A tryptophan in a loop, flanked by helices bearing valine, methionine and isoleucine, is the most distinctive residue of the site considered here. The target is a Ruminococcus Xre domain protein, the antitoxin component of a toxin-antitoxin system, and the binder is a nanobody. All structures and binding changes below are computed predictions, not experimental observations.

Target sequence: MIDFNTFCTLYEDAKACDSEVKYVMERGWQEWMSEIADTDKIADVLRRIYTMANEGFAAVVRQYKNMRQMCQLLGIPYSTAQKWSLGKQKPASYLLMLMVYATVNYDKMQK

Starting nanobody: ELQLVESGGGLVQAGGSLTVSCAASGDTSGFYFWGWSRQAPGKERELVAVIFSRGTAYYADTVKGRFTISRDNAKNTLYLQMNSLKPEDTAMYYCSAGFWRGGKPELHWGQGTQVTVSG

Predicted structure:
Amino acid sequence: MIDFNTFCTLYEDAKACDSEVKYVMERGWQEWMSEIADTDKIADVLRRIYTMANEGFAAVVRQYKNMRQMCQLLGIPYSTAQKWSLGKQKPASYLLMLMVYATVNYDKMQK
Amino acid sequence: ELQLVESGGGLVQAGGSLTVSCAASGDTSGFYFWGWSRQAPGKERELVAVIFSRGTAYYADTVKGRFTISRDNAKNTLYLQMNSLKPEDTAMYYCSAGFWRGGKPELHWGQGTQVTVSG
């Protein structure tokens, strides 16, 4: 599980970096990442963070089987997620970040 | 001490093909990324291609579809197959690898191999 302070740094760096591959190389290969034992999974986690941080809610939904599964797992009302998907509303920036945090840590908790 | 030695550079006609190699001496277990960068005279070094420990590869847009990165675990060697070469591919090609050893990162660079593409 990635701790929240580490995640916030990774998320903000993902938004600031203009190259996914440079981000994955530079952030997956640093001393503070030692808490992740599987180096194969480091690259995958960073790529997922980068995609969700730069593409937004649609990319979060793609991490799940479908939007309904995402809503059930994250505790988001389906009608709210539907409005976000249709562009009628958008999640606050901090809420999107929290959705990304839960998404990347959910897989580790379920495995 | 791990060392990276590039080879296979040379002169090739535009449209031609060339393979460059990066041989590693020492223990390559625990690598995080292994890849190729290039630097043309008067330009910044740029990433060309990289492979991660699970075999996922990334390519710069300028080489995508023309270059293929691969590795041979038995020989501890990384390859870059370059097809449909263009004069703008002319550069010194550097091999680099990031390793995660004992909880600490290690970065290694080779000394480079020259690739020259003529019209």
């Amino acid at each position: 599980m990635i701790d929240f302070n580490t995640f916030c740094t990774l998320y903000e760096d993902a938004k600031a970096c203009d190259s996914e591959v440079k981000y994955v190389m530079e952030r997956g290969w640093q001393e503070w990442m030692s808490e992740i034992a599987d180096t194969d999974k480091i690259a995958d986690v960073l790529r997922r963070i980068y995609t969700m941080a730069n593409e937004g809610f649609a990319a979060v939904v793609r991490q799940y089987k479908n939007m309904r599964q995402m809503c059930q797992l994250l505790g988001i009302p389906y009608s709210t997620a539907q409005k976000w998907s249709l562009g009628k509303q958008k999640p606050a920036s901090y809420l999107l970040m929290l959705m990304v945090y839960a998404t990347v840590n959910y897989d580790k908790m379920q495995k | 001490e791990l060392q990276l030695v590039e080879s296979g550079g040379g002169l090739v006609q535009a449209g031609g093909s060339l393979t460059v190699s990066c041989a590693a001496s020492g223990d390559t277990s625990g690598f995080y990324f292994w890849g190729w960068s290039r630097q043309a005279p008067g330009k910044e070094r740029e990433l060309v291609a990289v492979i991660f420990s699970r075999g996922t590869a990334y390519y710069a847009d300028t080489v995508k579809g023309r270059f293929t990165i691969s590795r041979d675990n038995a020989k501890n060697t990384l390859y870059l197959q370059m097809n449909s070469l263009k004069p703008e591919d002319t550069a010194m090609y550097y091999c680099s690898a990031g390793f995660w050893r004992g909880g600490k990162p290690e970065l290694h660079w080779g000394q480079g191999t020259q690739v020259t593409v003529s019209g």

Numbering runs sequentially along each chain and follows no antibody scheme. Each design makes one substitution in the baseline, the best nanobody so far, within one of its binding loops (CDR1, CDR2 or CDR3).

## Design 1: Tyr32Phe

The starting nanobody cannot be placed reliably on the target, so its contacts are unknown. What happens if Tyr32, in CDR1, loses its hydroxyl?

Prediction: Tyr32Phe is a poorer predicted binder. Its placement is also uncertain, so no contact explains the difference.

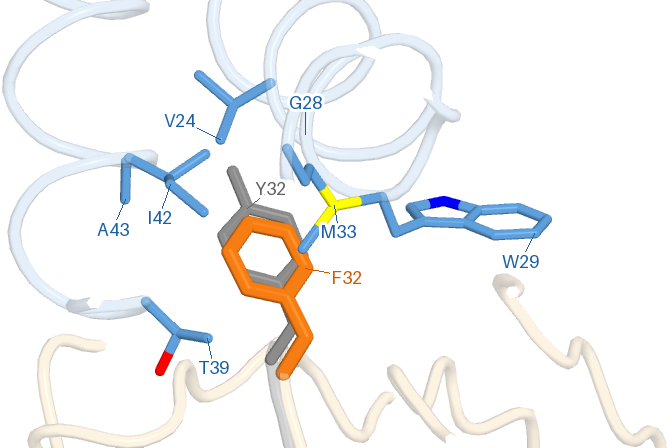
Tyr32Phe with target Val24, Trp29 and Ile42, showing the old side chain in gray, the new one in orange and target residues in blue. Dashes in these pictures mark polar contacts in a single prediction; the discussion ignores those that don't recur across predictions.

## Design 2: Phe52Ile

Phe52, in CDR2, likewise has no known contacts. How does a branched aliphatic side chain compare with its aromatic ring?

Prediction: Phe52Ile is predicted to boost binding and becomes the baseline. The complex now has a well-defined arrangement, with Ile52 against target Val24 and Met25. Isoleucine probably fits this hydrophobic helix surface better than the larger ring.

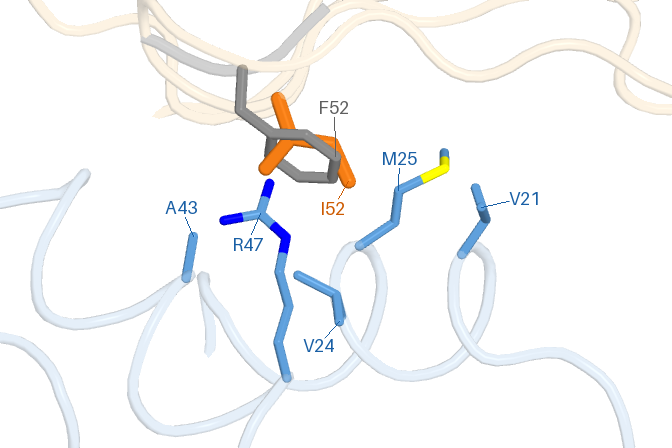
Phe52Ile with target Val21, Val24 and Met25.

## Design 3: Tyr32Ala

In this baseline, Tyr32 hydrogen-bonds to the backbone of target Val24 and nestles among Val24, Met25, Gly28, Trp29, Thr39, Ile42 and Ala43. What does shortening it to alanine do?

Prediction: Modelled binding is far weaker, and the nanobody has no dependable placement. A methyl group presumably replaces neither the ring's packing nor its hydrogen bond.

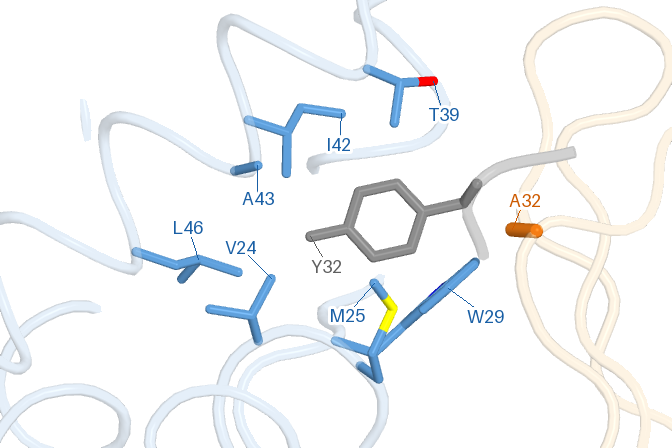
Tyr32Ala with target Val24, Trp29 and Ile42.

## Design 4: Pro105Tyr

Pro105, in CDR3, rests against target Trp29. How does an aromatic tyrosine fare beside that tryptophan?

Prediction: Pro105Tyr is predicted to be strongly deleterious. No reliable complex emerges, perhaps because tyrosine is too bulky for the space.

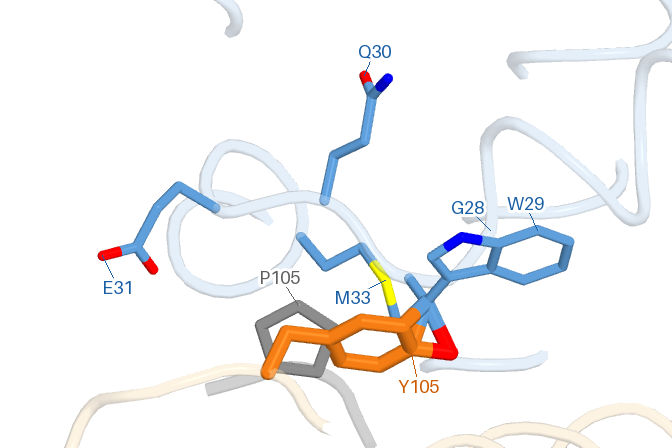
Pro105Tyr with target Trp29, Gln30 and Glu31.

## Design 5: Tyr32Thr

Tyr32 offers the target both a ring for packing and a hydrogen bond to Val24. What follows from threonine, which has a hydroxyl but no ring?

Prediction: Tyr32Thr is a far poorer predicted binder, with no trustworthy docking position. Threonine is probably too short to fill the space or reach the same backbone.

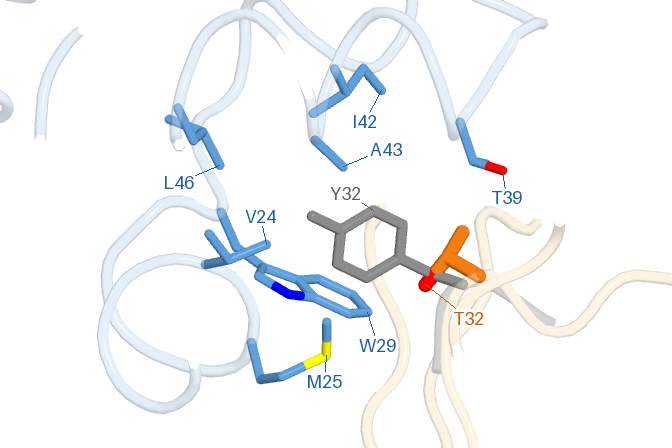
Tyr32Thr with target Val24, Thr39 and Ala43.

## Design 6: Arg54Lys

Arg54, in CDR2, uses its backbone to hydrogen-bond to target Asp40. Does it matter which positive side chain sits here?

Prediction: Arg54Lys is predicted to be roughly neutral, and the baseline keeps arginine. Lys54 retains the backbone bond and adds packing and a salt bridge with Asp40, without a clear net gain. Either positive residue seems acceptable.

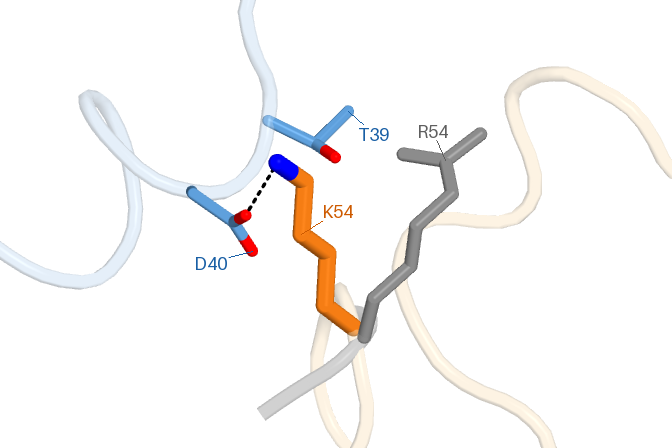
Arg54Lys with target Thr39 and Asp40.

## Design 7: Trp100Val

Trp100, in CDR3, lies along the target loop, touching Trp29, Gln30, Glu31, Met33 and Ser34. What is the effect of a compact hydrophobic replacement?

Prediction: Trp100Val is predicted to diminish binding and leaves the interface uncertain. Valine likely cannot cover the stretch of loop that the broad indole ring spans.

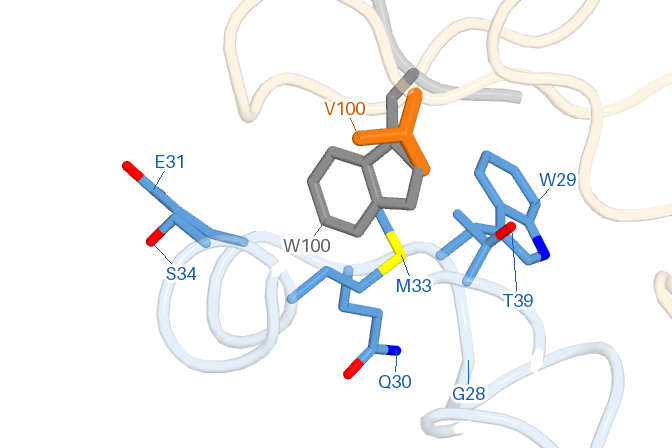
Trp100Val with target Trp29, Gln30, Met33 and Ser34.

## Design 8: Arg54Asn

Arg54 bonds to target Asp40 through its backbone, which asparagine could also do. What happens with this uncharged, polar side chain?

Prediction: Computed binding is much weaker, with no settled arrangement of the two proteins. Since lysine is tolerated, a long, positive side chain probably matters near the acidic Asp40.

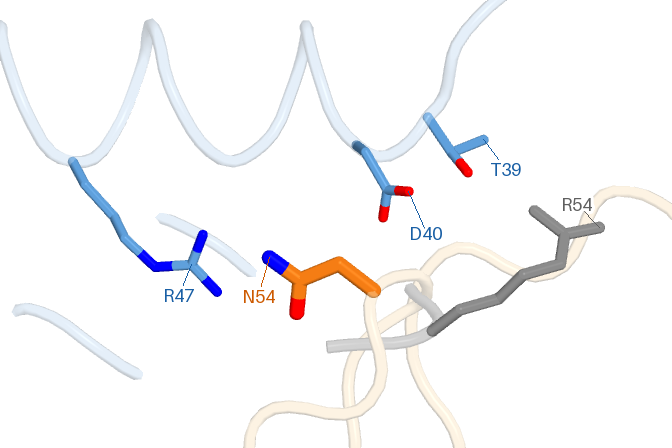
Arg54Asn, overlaid on the baseline's pose, with target Thr39, Asp40 and Arg47.

## Design 9: Ile52Val

Ile52 sits against target Val24 and Met25. How much difference does valine, one carbon smaller, make?

Prediction: Ile52Val is predicted to diminish binding sharply, and the nanobody's position becomes uncertain. With phenylalanine also behind isoleucine, this spot appears to demand a close match of size and shape.

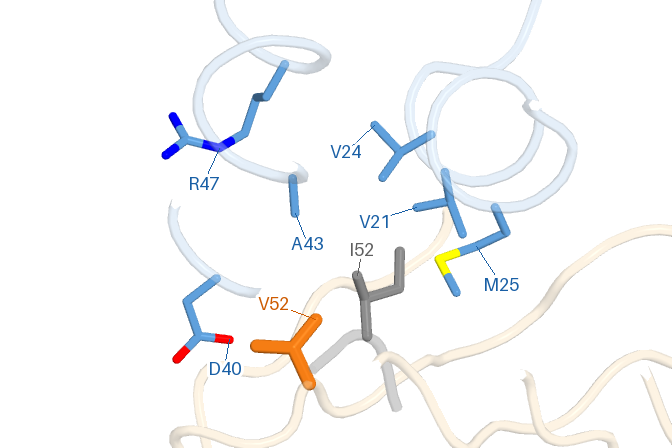
Ile52Val with target Val21, Val24 and Met25.

## Design 10: Tyr58Leu

Tyr58, in CDR2, contacts target Val21 and Arg47 and hydrogen-bonds to the latter. How does a purely hydrophobic leucine compare?

Prediction: Tyr58Leu is a poorer predicted binder, and its contacts cannot be assigned. Tyrosine may suit this mixed surface because it supplies both a ring and a polar group.

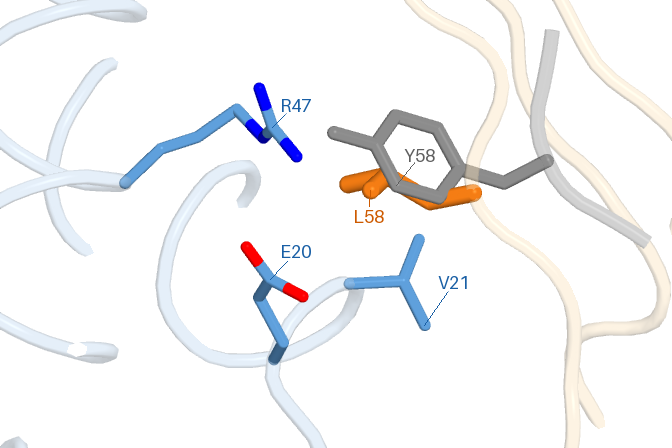
Tyr58Leu with target Glu20, Val21 and Arg47.

## Design 11: Phe33Tyr

Phe33, in CDR1, presses against target Met25 and Trp29. What does adding a hydroxyl to its ring do?

Prediction: The substitution is predicted to be deleterious, and no clear binding geometry remains. The hydroxyl may crowd this nonpolar contact or be buried without a partner.

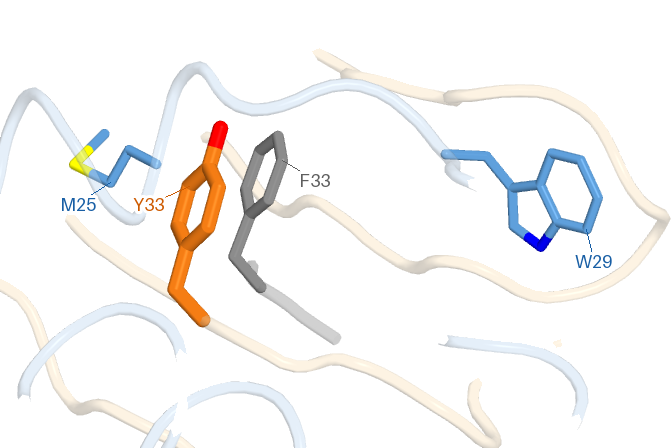
Phe33Tyr with target Met25 and Trp29.

## Design 12: Thr56Asp

Thr56, in CDR2, only grazes target Arg47. What comes of placing a negative charge near that arginine?

Prediction: Expected binding is far weaker, and there is no reliable structure to show why. One possibility is that aspartate disturbs CDR2 or is repelled by acidic target residues such as Asp40. A nearby opposite charge does not guarantee a salt bridge.

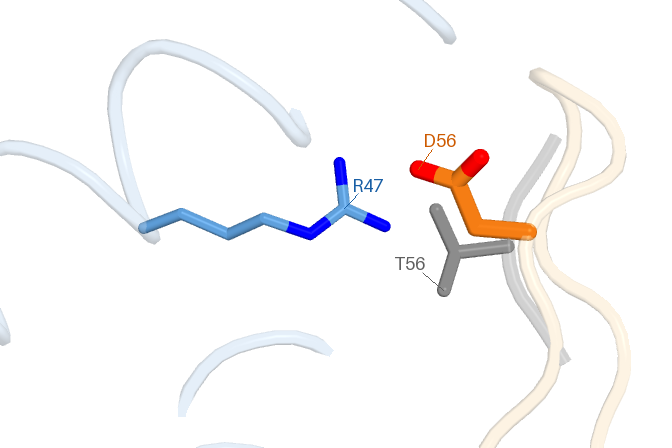
Thr56Asp, overlaid on the baseline's pose, with target Arg47.

## Design 13: Ser53Gly

Ser53, in CDR2, touches and hydrogen-bonds to target Thr39 and Asp40, including the Asp40 backbone. What happens when its side chain is removed?

Prediction: Ser53Gly is predicted to boost binding greatly, making Phe52Ile + Ser53Gly the baseline. Gly53 makes only faint contact with Thr39 and Asp40, so its own contacts do not explain the gain. Glycine may relieve crowding or allow a backbone shape that serine disfavors.

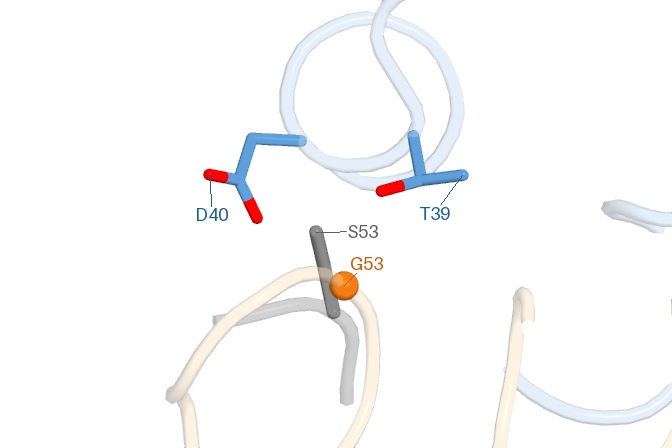
Ser53Gly with target Thr39 and Asp40.

## Design 14: Leu107Phe

Leu107, in CDR3, leans on target Trp29. How does phenylalanine perform in its place?

Prediction: Leu107Phe is a poorer predicted binder. Phe107 still meets Trp29 but gains no new partner, and its rigid ring may fit less comfortably than leucine.

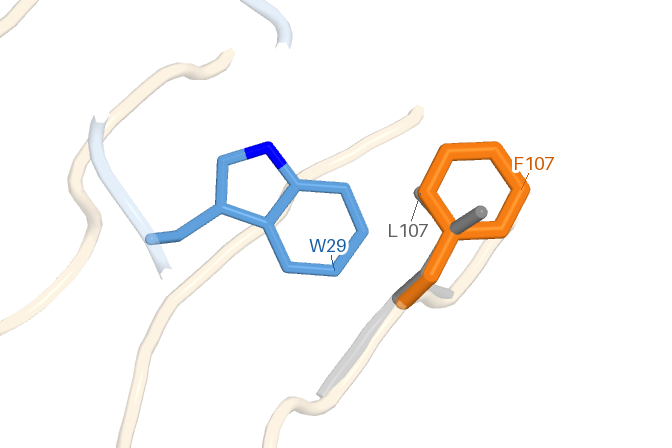
Leu107Phe with target Trp29.

## Design 15: Phe33Leu

Phe33 still contacts target Met25 and Trp29. What if it stays hydrophobic but is no longer aromatic?

Prediction: Phe33Leu is predicted to be strongly deleterious. Leu33 keeps both partners, but contacts shift elsewhere. Nanobody Tyr32 loses its packing against target Val24 and Met25, and framework Leu47 leaves target Val21. Meanwhile, nanobody Thr56 hydrogen-bonds to target Arg47, the Phe99 backbone bonds to target Trp29, and Trp100 reaches target Gly28. These gains apparently do not compensate, suggesting that the Phe33 ring helps seat its neighbor Tyr32.

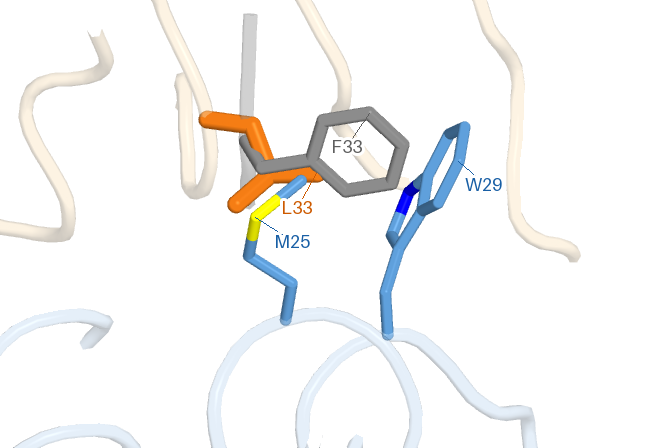
Phe33Leu with target Met25 and Trp29.

## Design 16: Gly55Arg

Gly55, in CDR2, has no consistent contact with the target. What does a long, positive side chain do here?

Prediction: Gly55Arg is predicted to be beneficial and joins the baseline. Arg55 just brushes target Asp40, while nanobody Leu47 loses contact with target Val21. Such light contact explains little, though longer-range attraction to target Asp38 and Asp40 is plausible.

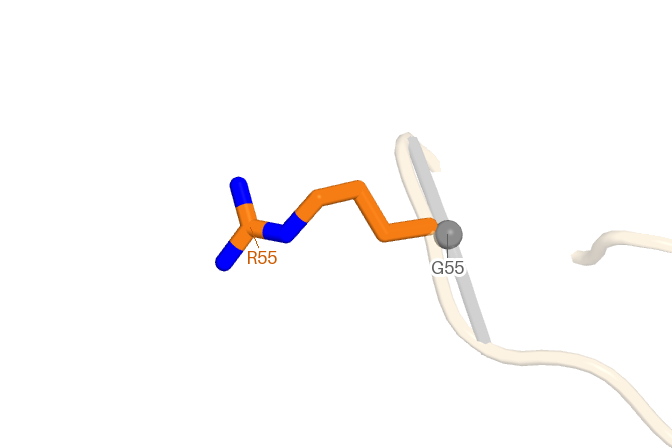
Gly55Arg, with no target residue close enough to be drawn.

## Design 17: Pro105Ala

Pro105 still lies against target Trp29. How does a small alanine compare with the proline ring?

Prediction: Modelled binding is about the same, and the baseline keeps proline. Ala105 also touches Trp29. Taken with the tyrosine result, this suggests that small size matters more here than proline's rigidity.

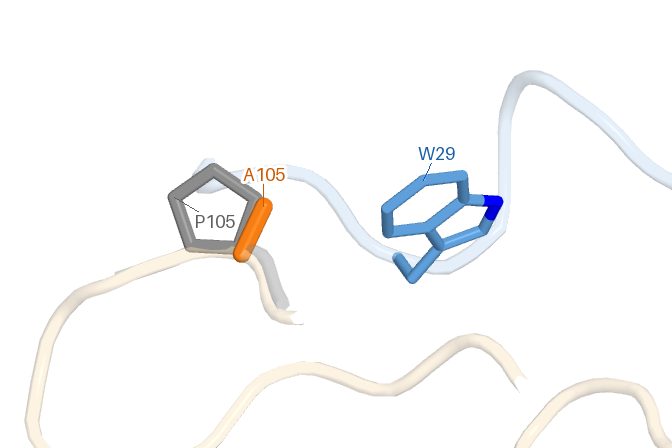
Pro105Ala with target Trp29.

## What the predictions favor

The best design overall is Phe52Ile + Ser53Gly + Gly55Arg, a far better predicted binder than the start, with a confidently modelled interface.

Final nanobody: ELQLVESGGGLVQAGGSLTVSCAASGDTSGFYFWGWSRQAPGKERELVAVIIGRRTAYYADTVKGRFTISRDNAKNTLYLQMNSLKPEDTAMYYCSAGFWRGGKPELHWGQGTQVTVSG

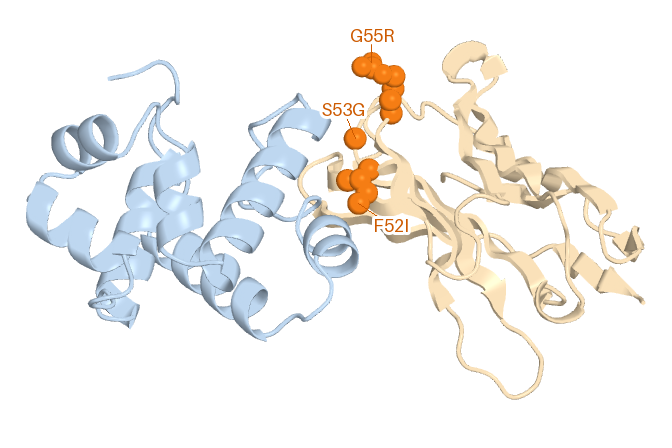
The whole final complex, with the target in pale blue, the nanobody in pale orange and the side chains that differ from the start as orange spheres.

The predictions favor a closely fitted hydrophobic surface around target Val24, Met25 and Trp29. On the nanobody, position 32 calls for tyrosine with both ring and hydroxyl, position 33 for phenylalanine, and position 52 for isoleucine. Leu47 and Val50 add packing against target Met25. CDR3 meets target Trp29 best with a broad tryptophan at 100, a small residue at 105 and leucine at 107.

At the polar edge, the predictions favor glycine at nanobody position 53 and positive side chains at 54 and 55. In the final model, Arg54 forms salt bridges with target Asp38 and Asp40, while Tyr58 touches target Val21 and hydrogen-bonds to Arg47. The predictions argue against shrinking the contacting aromatics, adding a hydroxyl at 33, resizing Ile52, enlarging 105 or 107, and placing asparagine at 54 or aspartate at 56.